The target is the drebrin-like protein of mosquitoes (Culicidae), possibly a single domain of it.

Target sequence: MSIDLQKNRDSIVSAWKSVVDTKSSTNWALFTYEGQTNVLKVQETGEDGIAELAAELNSGKLQYGFVRVDNRETGIAKFVFINWQGEGAPTARKGTCAKHVRDVTNLLKGAHITVHATTEDDVEEARILEKLQKVVVNDFKVKDYSQANGRLSFFVFN

Starting minibinder: QFKGLDKLSEEERIEFFTALYQYENIVRLLYEQEEKLGRKRRRLSRRPYYRIRRTLRRLFRKMAA

Predicted structure:
Amino acid sequence: MSIDLQKNRDSIVSAWKSVVDTKSSTNWALFTYEGQTNVLKVQETGEDGIAELAAELNSGKLQYGFVRVDNRETGIAKFVFINWQGEGAPTARKGTCAKHVRDVTNLLKGAHITVHATTEDDVEEARILEKLQKVVVNDFKVKDYSQANGRLSFFVFN
Amino acid sequence: QFKGLDKLSEEERIEFFTALYQYENIVRLLYEQEEKLGRKRRRLSRRPYYRIRRTLRRLFRKMAA
């Protein structure tokens, strides 16, 4: 059964456009199916990056993520597509939804890497950043991504 | 102490101070968890932390408008 990307197309594309717009504060979008149907919808968007998106993933769900990673040193944004299949999701749904990934990525263009994930460890920020860095190692040296995450920057609101 | 509180409704002011209290508590709990080494088993969910940040960011922006 094919995915329905038409019912909620405007909101899906709008969320994706917000993430790809480097001037937008929105840097991630999460998509989910309506109930047990093949209709995709926007679940949520946010401004706190990979770790915020990961906190919204659910072990019983099939979800797709699109994330912008900004590099302050280079000014270059990189994009990550996340194919989430929660371990507790129904096996038949996993099989059906696996066939939808190409249609989703054909709509949500521009990801530099795709991450296929089933557990929280697969979407840990440092792990995703490491994969992203490997893709671009030949072009740039990317300095230490591991700095300045978390609560020390909580008073910097723009 | 907080400039722009007059730009918030009464309900938003209650929400603001409630979120500040919850934020301080969750930051402390996450710090304590990190101090005892990143315990993989039974780690506290980070979802409440990000939901509180979302609320505070929205209200701070309104106060600054």

All structures here are computed, and each mutation's effect is inferred from predictions, not measured.

Q: What does F2Y+Y31E+R47Q+F60M do to the starting binder?

A: It is predicted to stabilize the complex and becomes the reference. On the binder's second helix, Gln47 replaces a salt bridge to target Glu56 with a hydrogen bond and also rests against target Ala55. Flexible Met60 reaches target Phe155 as well as Phe157. Glu31 only grazes the target and Tyr2 makes no lasting contact. No single mutation can be credited.

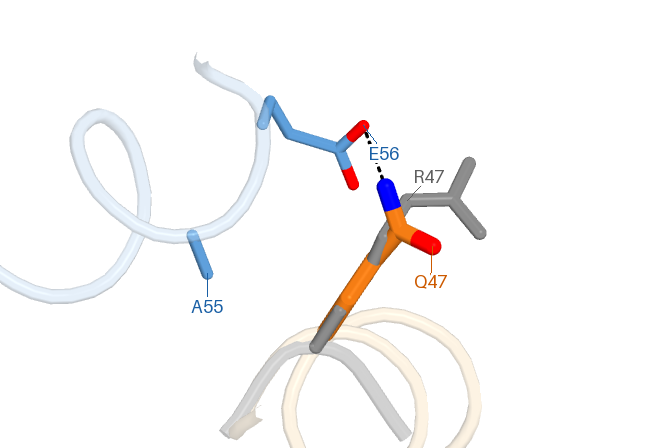
R47Q beside target Ala55 and Glu56, with the old side chain gray, the new one orange and target residues blue. Here and below, any dashes link polar atoms that lie close in one sampled model; only those that persist from model to model count as bonds in the text.

Q: How does R51K+R61N compare with that reference?

A: Strong destabilization is predicted. Lys51 keeps the salt bridge to target Glu56 and adds one to Glu44, but short, neutral Asn61 loses the bridge to target Glu47. Binder Arg54 also lets go of Glu56. These losses may outweigh the gain.

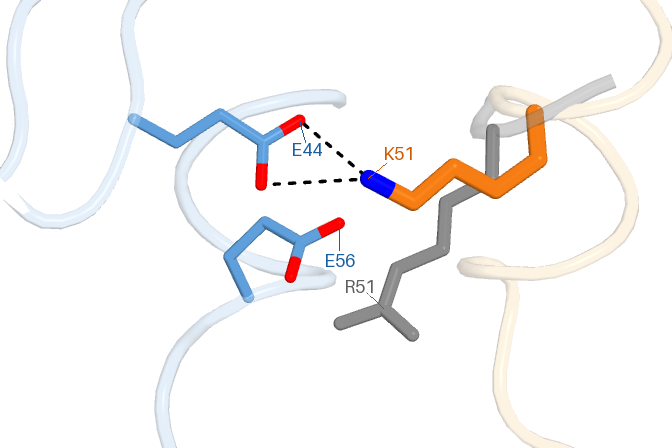
R51K with target Glu44 and Glu56.

Q: What about L20I+Y23E+R54H?

A: The complex is predicted to be far less stable, and no reliable binding arrangement emerges. Binder Arg54 had paired with target Glu44, Glu52 and Glu56, a job that shorter, mostly uncharged histidine is unlikely to manage. Glu23 also brings a charge to a position bordering target Phe154.

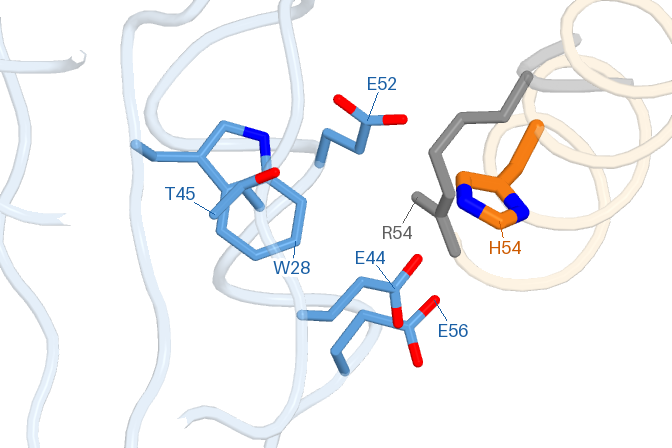
R54H with target Trp28, Glu44, Thr45, Glu52 and Glu56.

Q: What follows from R39K+L44D+L56A+R61K?

A: This design is predicted to destabilize the complex. The binder shifts, and small Ala56 loses leucine's contact with target Phe155, as does binder Met60. Lys61 still bridges to target Glu47 and adds a hydrogen bond to Ser25, so lost hydrophobic packing is a plausible cause. Positions 39 and 44 make no lasting contact.

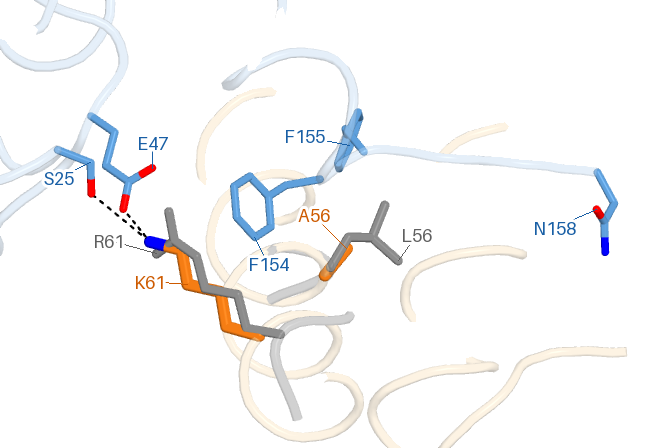
R61K and L56A with target Ser25, Glu47, Phe154, Phe155 and Asn158.

Q: How does L20P+S45A+I52L fare?

A: It is predicted to make the complex less stable. None of these positions holds the target, yet the binder moves and its Gln47 and Leu56 lose contacts. Proline lacks the backbone NH that a helix needs, so Pro20 may distort the first helix.

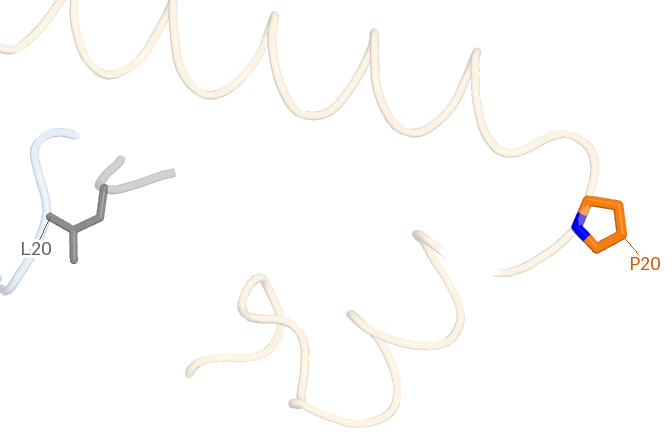
L20P, with the old binder laid onto the new pose and no target residue close enough to draw.

Q: What is the effect of V27L+Q47I?

A: A large loss of stability is predicted, leaving the binder's placement uncertain. Isoleucine cannot reproduce Gln47's hydrogen bond to target Glu56, and larger Leu27 might crowd target Leu152, where valine had fitted. Either could be responsible.

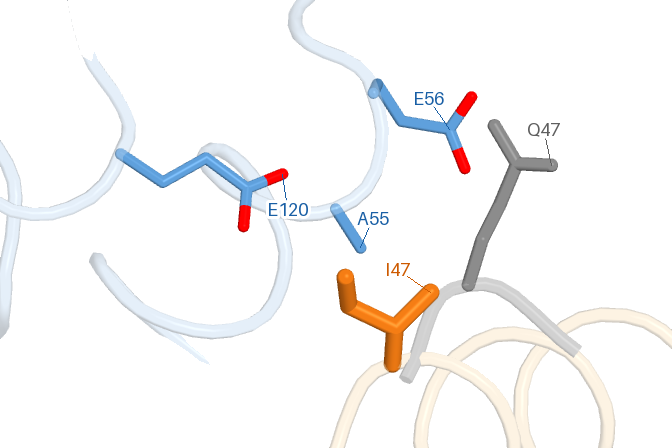
Q47I with target Ala55, Glu56 and Glu120.

Q: And Y50W+R57L+R61L?

A: These mutations are predicted to destabilize the complex severely, with no dependable pose. The leucines cannot form Arg57's salt bridges to target Glu47 and Asp48, or Arg61's to Glu47. Tryptophan may also be too bulky where Tyr50 lay against target Asp48, Ala51, Glu52 and Ala55.

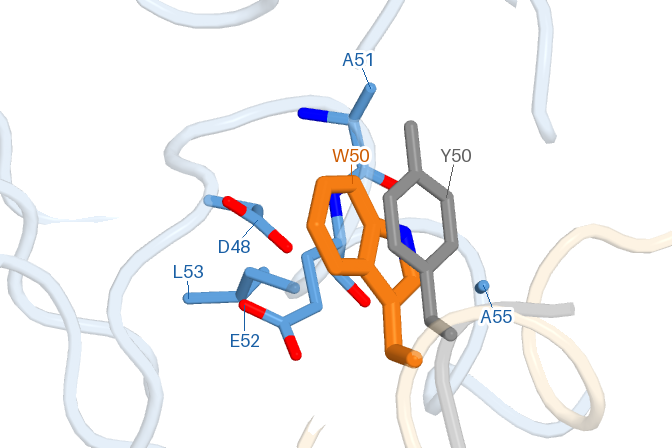
Y50W laid onto the reference pose, with target Asp48, Ala51, Glu52, Leu53 and Ala55.

Q: What happens with E35P+S45A+I52L?

A: The prediction is a more stable complex, and this design becomes the reference. The mutated residues make no lasting contacts, but binder Arg39, Lys40 and Arg43 gain contacts with target Glu124, Glu120 and Ala54, respectively, while Gln47 releases Glu56. Pro35, near the end of the first helix, may reshape the turn. S45A+I52L also accompanied L20P, which points to Pro20 as that design's problem.

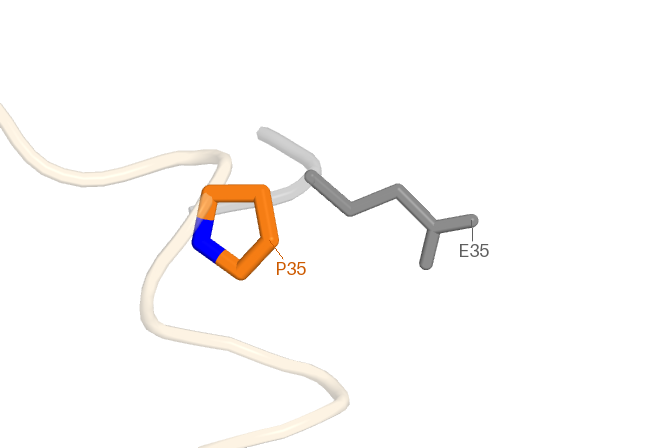
E35P, with no target residue close enough to draw.

Q: What does K3P+R43H+R46Y do?

A: Predicted stability is essentially unchanged, so the reference stays. The binder shifts, and His43 still touches target Glu120 but gives up arginine's salt bridge there and its hydrogen bonds to the backbone of Ala54 and Leu57. Tyr46 only brushes target Ala55, and Pro3 stays clear. The contacts do not explain why these losses cost so little.

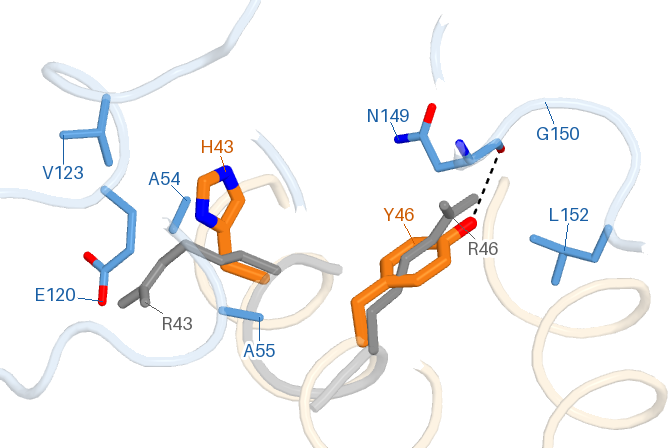
R43H and R46Y with target Ala54, Ala55, Glu120, Val123, Asn149, Gly150 and Leu152.

Q: How about K3P+R39K?

A: This pair is predicted to stabilize the complex and gives the new reference. Arg39 had bridged to target Glu124 while lying near the like-charged target Arg127. Lys39 avoids that neighbor and bridges to both Asp121 and Glu124. This probably helps, although Pro3, in a loop without target contact, could contribute.

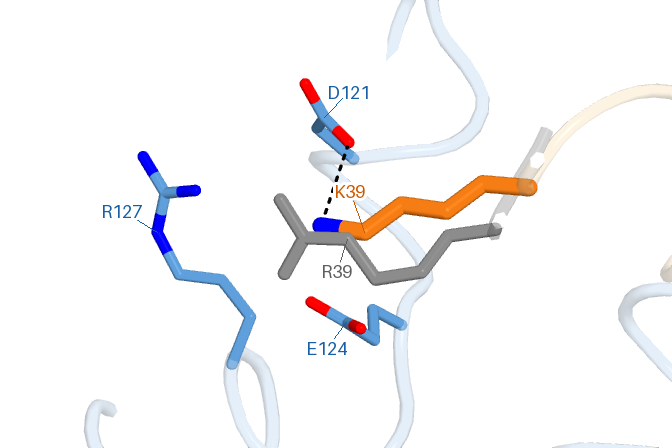
R39K with target Asp121, Glu124 and Arg127.

Q: What comes of E31Q+Y50R+R53I?

A: It is predicted to destabilize the complex greatly, and no trustworthy pose is found. Arg50 removes the ring that lay across target Ala51 and Glu52, while Ile53 cannot keep the salt bridge to target Asp48. Both seem likelier causes than the change at peripheral position 31.

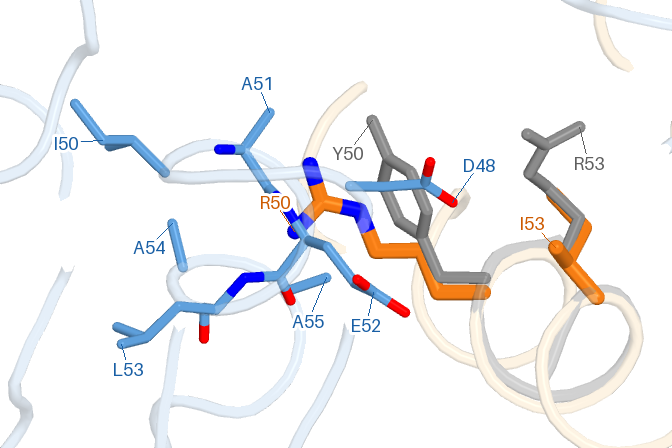
Y50R and R53I laid onto the reference pose, with target Asp48 and Ile50 through Ala55.

Q: How does R43H+R46Y+P48I perform?

A: Stabilization is predicted, and the design takes over as the reference. His43 hydrogen-bonds to target Glu120 and the backbone of Ala55 and Leu57. Tyr46 trades contacts with target Gly150 and Leu152 for packing against Arg151, whose backbone now hydrogen-bonds to binder Tyr49. Binder Tyr23 reaches target Phe157, though Lys39 releases Glu124.

R43H+R46Y brought no gain earlier, without Lys39 and Ile48. Ile48 makes no lasting contact, but replacing proline may regularize the second helix and seat its neighbors better.

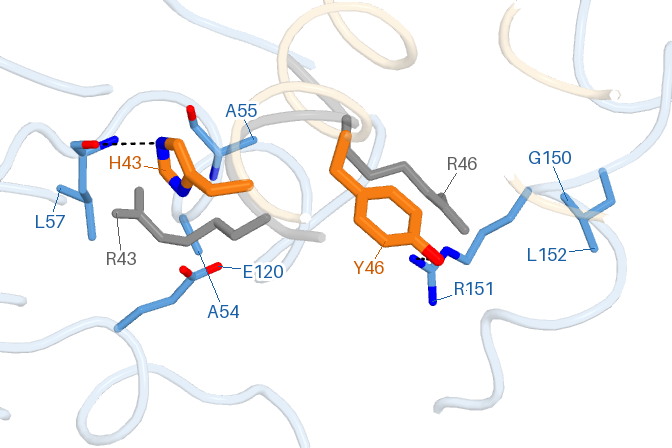
R43H and R46Y with target Ala54, Ala55, Leu57, Glu120, Gly150, Arg151 and Leu152.

Q: What is the result of E31D+Y49F+R57S+R61H?

A: The complex is predicted to lose stability. Asp31 gains a salt bridge to target Arg151, but Phe49 lacks the hydroxyl of Tyr49 and loses the hydrogen bond to Arg151's backbone. Ser57 and His61 also give up their positions' salt bridges in the target's Glu47–Asp48 loop. One new charge pair apparently cannot compensate.

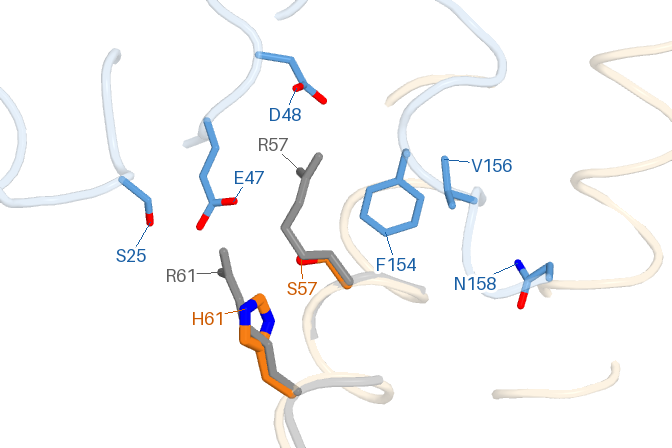
R57S and R61H with target Ser25, Glu47, Asp48, Phe154, Val156 and Asn158.

Q: What does E31R+K39R+R51K change?

A: It is predicted to destabilize the complex. Arg39 keeps the bridge to target Asp121 and Arg31 leans on target Leu152, but Lys51 now scarcely reaches target Glu56. Binder Tyr23 and Tyr46 also lose contact with target Phe157 and Arg151, respectively. Lysine did bridge to Glu56 in an earlier design, so its shorter reach is at most a partial explanation.

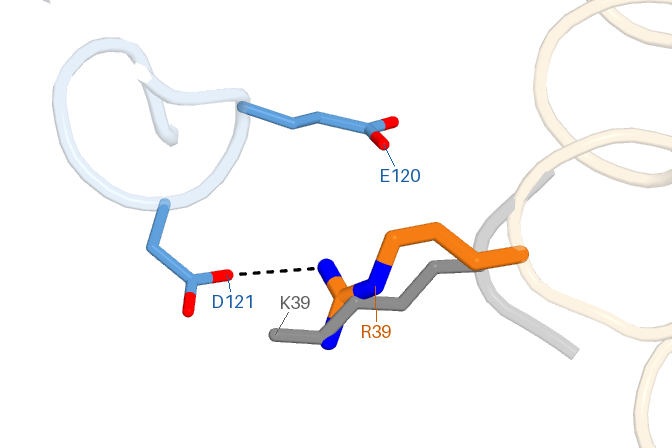
K39R with target Glu120 and Asp121.

Q: How does E24Q+E34Y+R61I compare?

A: Here the model predicts a less stable complex. Ile61 loses the salt bridge to target Glu47, while Gln24 and Tyr34 form no lasting contacts. The binder shifts, losing Tyr46's packing and Tyr49's hydrogen bond at target Arg151. Removing two negative charges near that part of the target may also play a role.

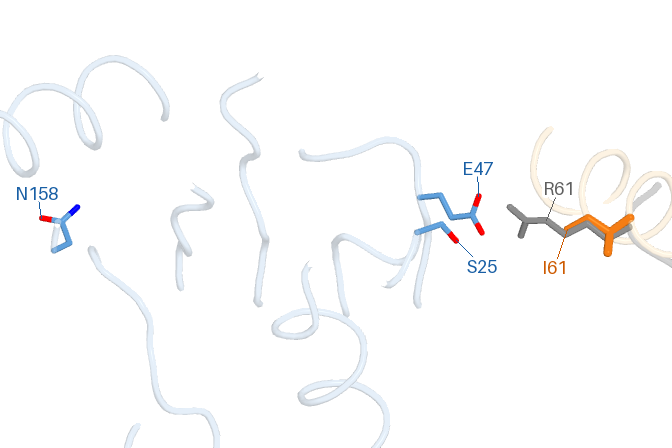
R61I with target Ser25, Glu47 and Asn158.

Q: What about Y50L+R51M?

A: Severe destabilization is predicted, with no credible placement of the binder. Leucine lacks the flat ring that Tyr50 laid on target Asp48, Ala51 and Glu52, and neutral methionine cannot form Arg51's salt bridge to target Glu56. Their separate costs are unknown.

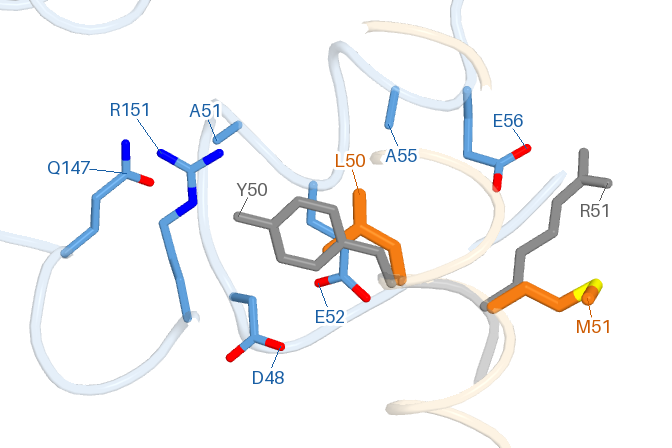
Y50L and R51M laid onto the reference pose, with target Asp48, Ala51, Glu52, Ala55, Glu56, Gln147 and Arg151.

The best design overall is the reference made by R43H+R46Y+P48I, predicted to form a far more stable complex than the starting binder.

Its sequence: QYPGLDKLSEEERIEFFTALYQYENIVRLLEEQEPKLGKKRRHLAYQIYYRLRRTLRRLMRKMAA

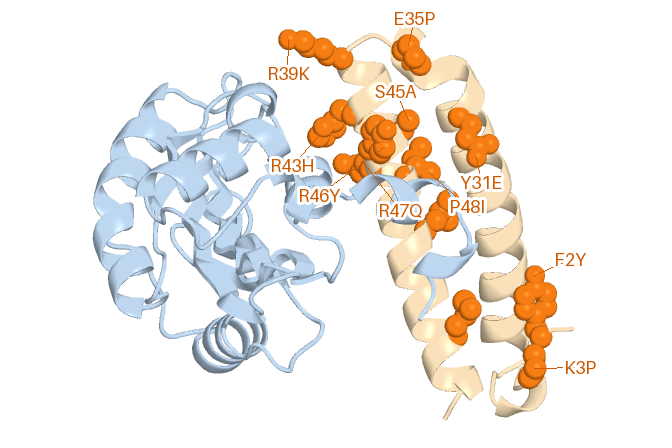
The final complex, with the target pale blue, the binder pale orange and side chains that differ from the start as orange spheres.

Q: What does this target want from a binder?

A: The predictions favor a helix presenting long, positive side chains to the target's acidic surface. Binder Arg51 and Arg54 serve target Glu44, Glu52 and Glu56, while Arg53, Arg57 and Arg61 serve Glu47 and Asp48. Among them, binder Tyr50 lies on target Ala51 and Glu52.

Toward the start of that helix, the favored design uses Lys39 to pair with target Asp121, and polar His43 and Gln47 to hydrogen-bond to the target backbone around Ala55. The target's C-terminal stretch suits aromatic and hydrophobic partners: binder Tyr46 and Tyr49 at Arg151, Leu30 at Leu152, and Tyr23, Leu56 and Met60 at Phe157.

The predictions argue against neutralizing that row of arginines, replacing Tyr50, shrinking Leu56 or placing proline at position 20, though proline is accommodated at 35. Because every design changed several residues, these preferences are inferences from combinations.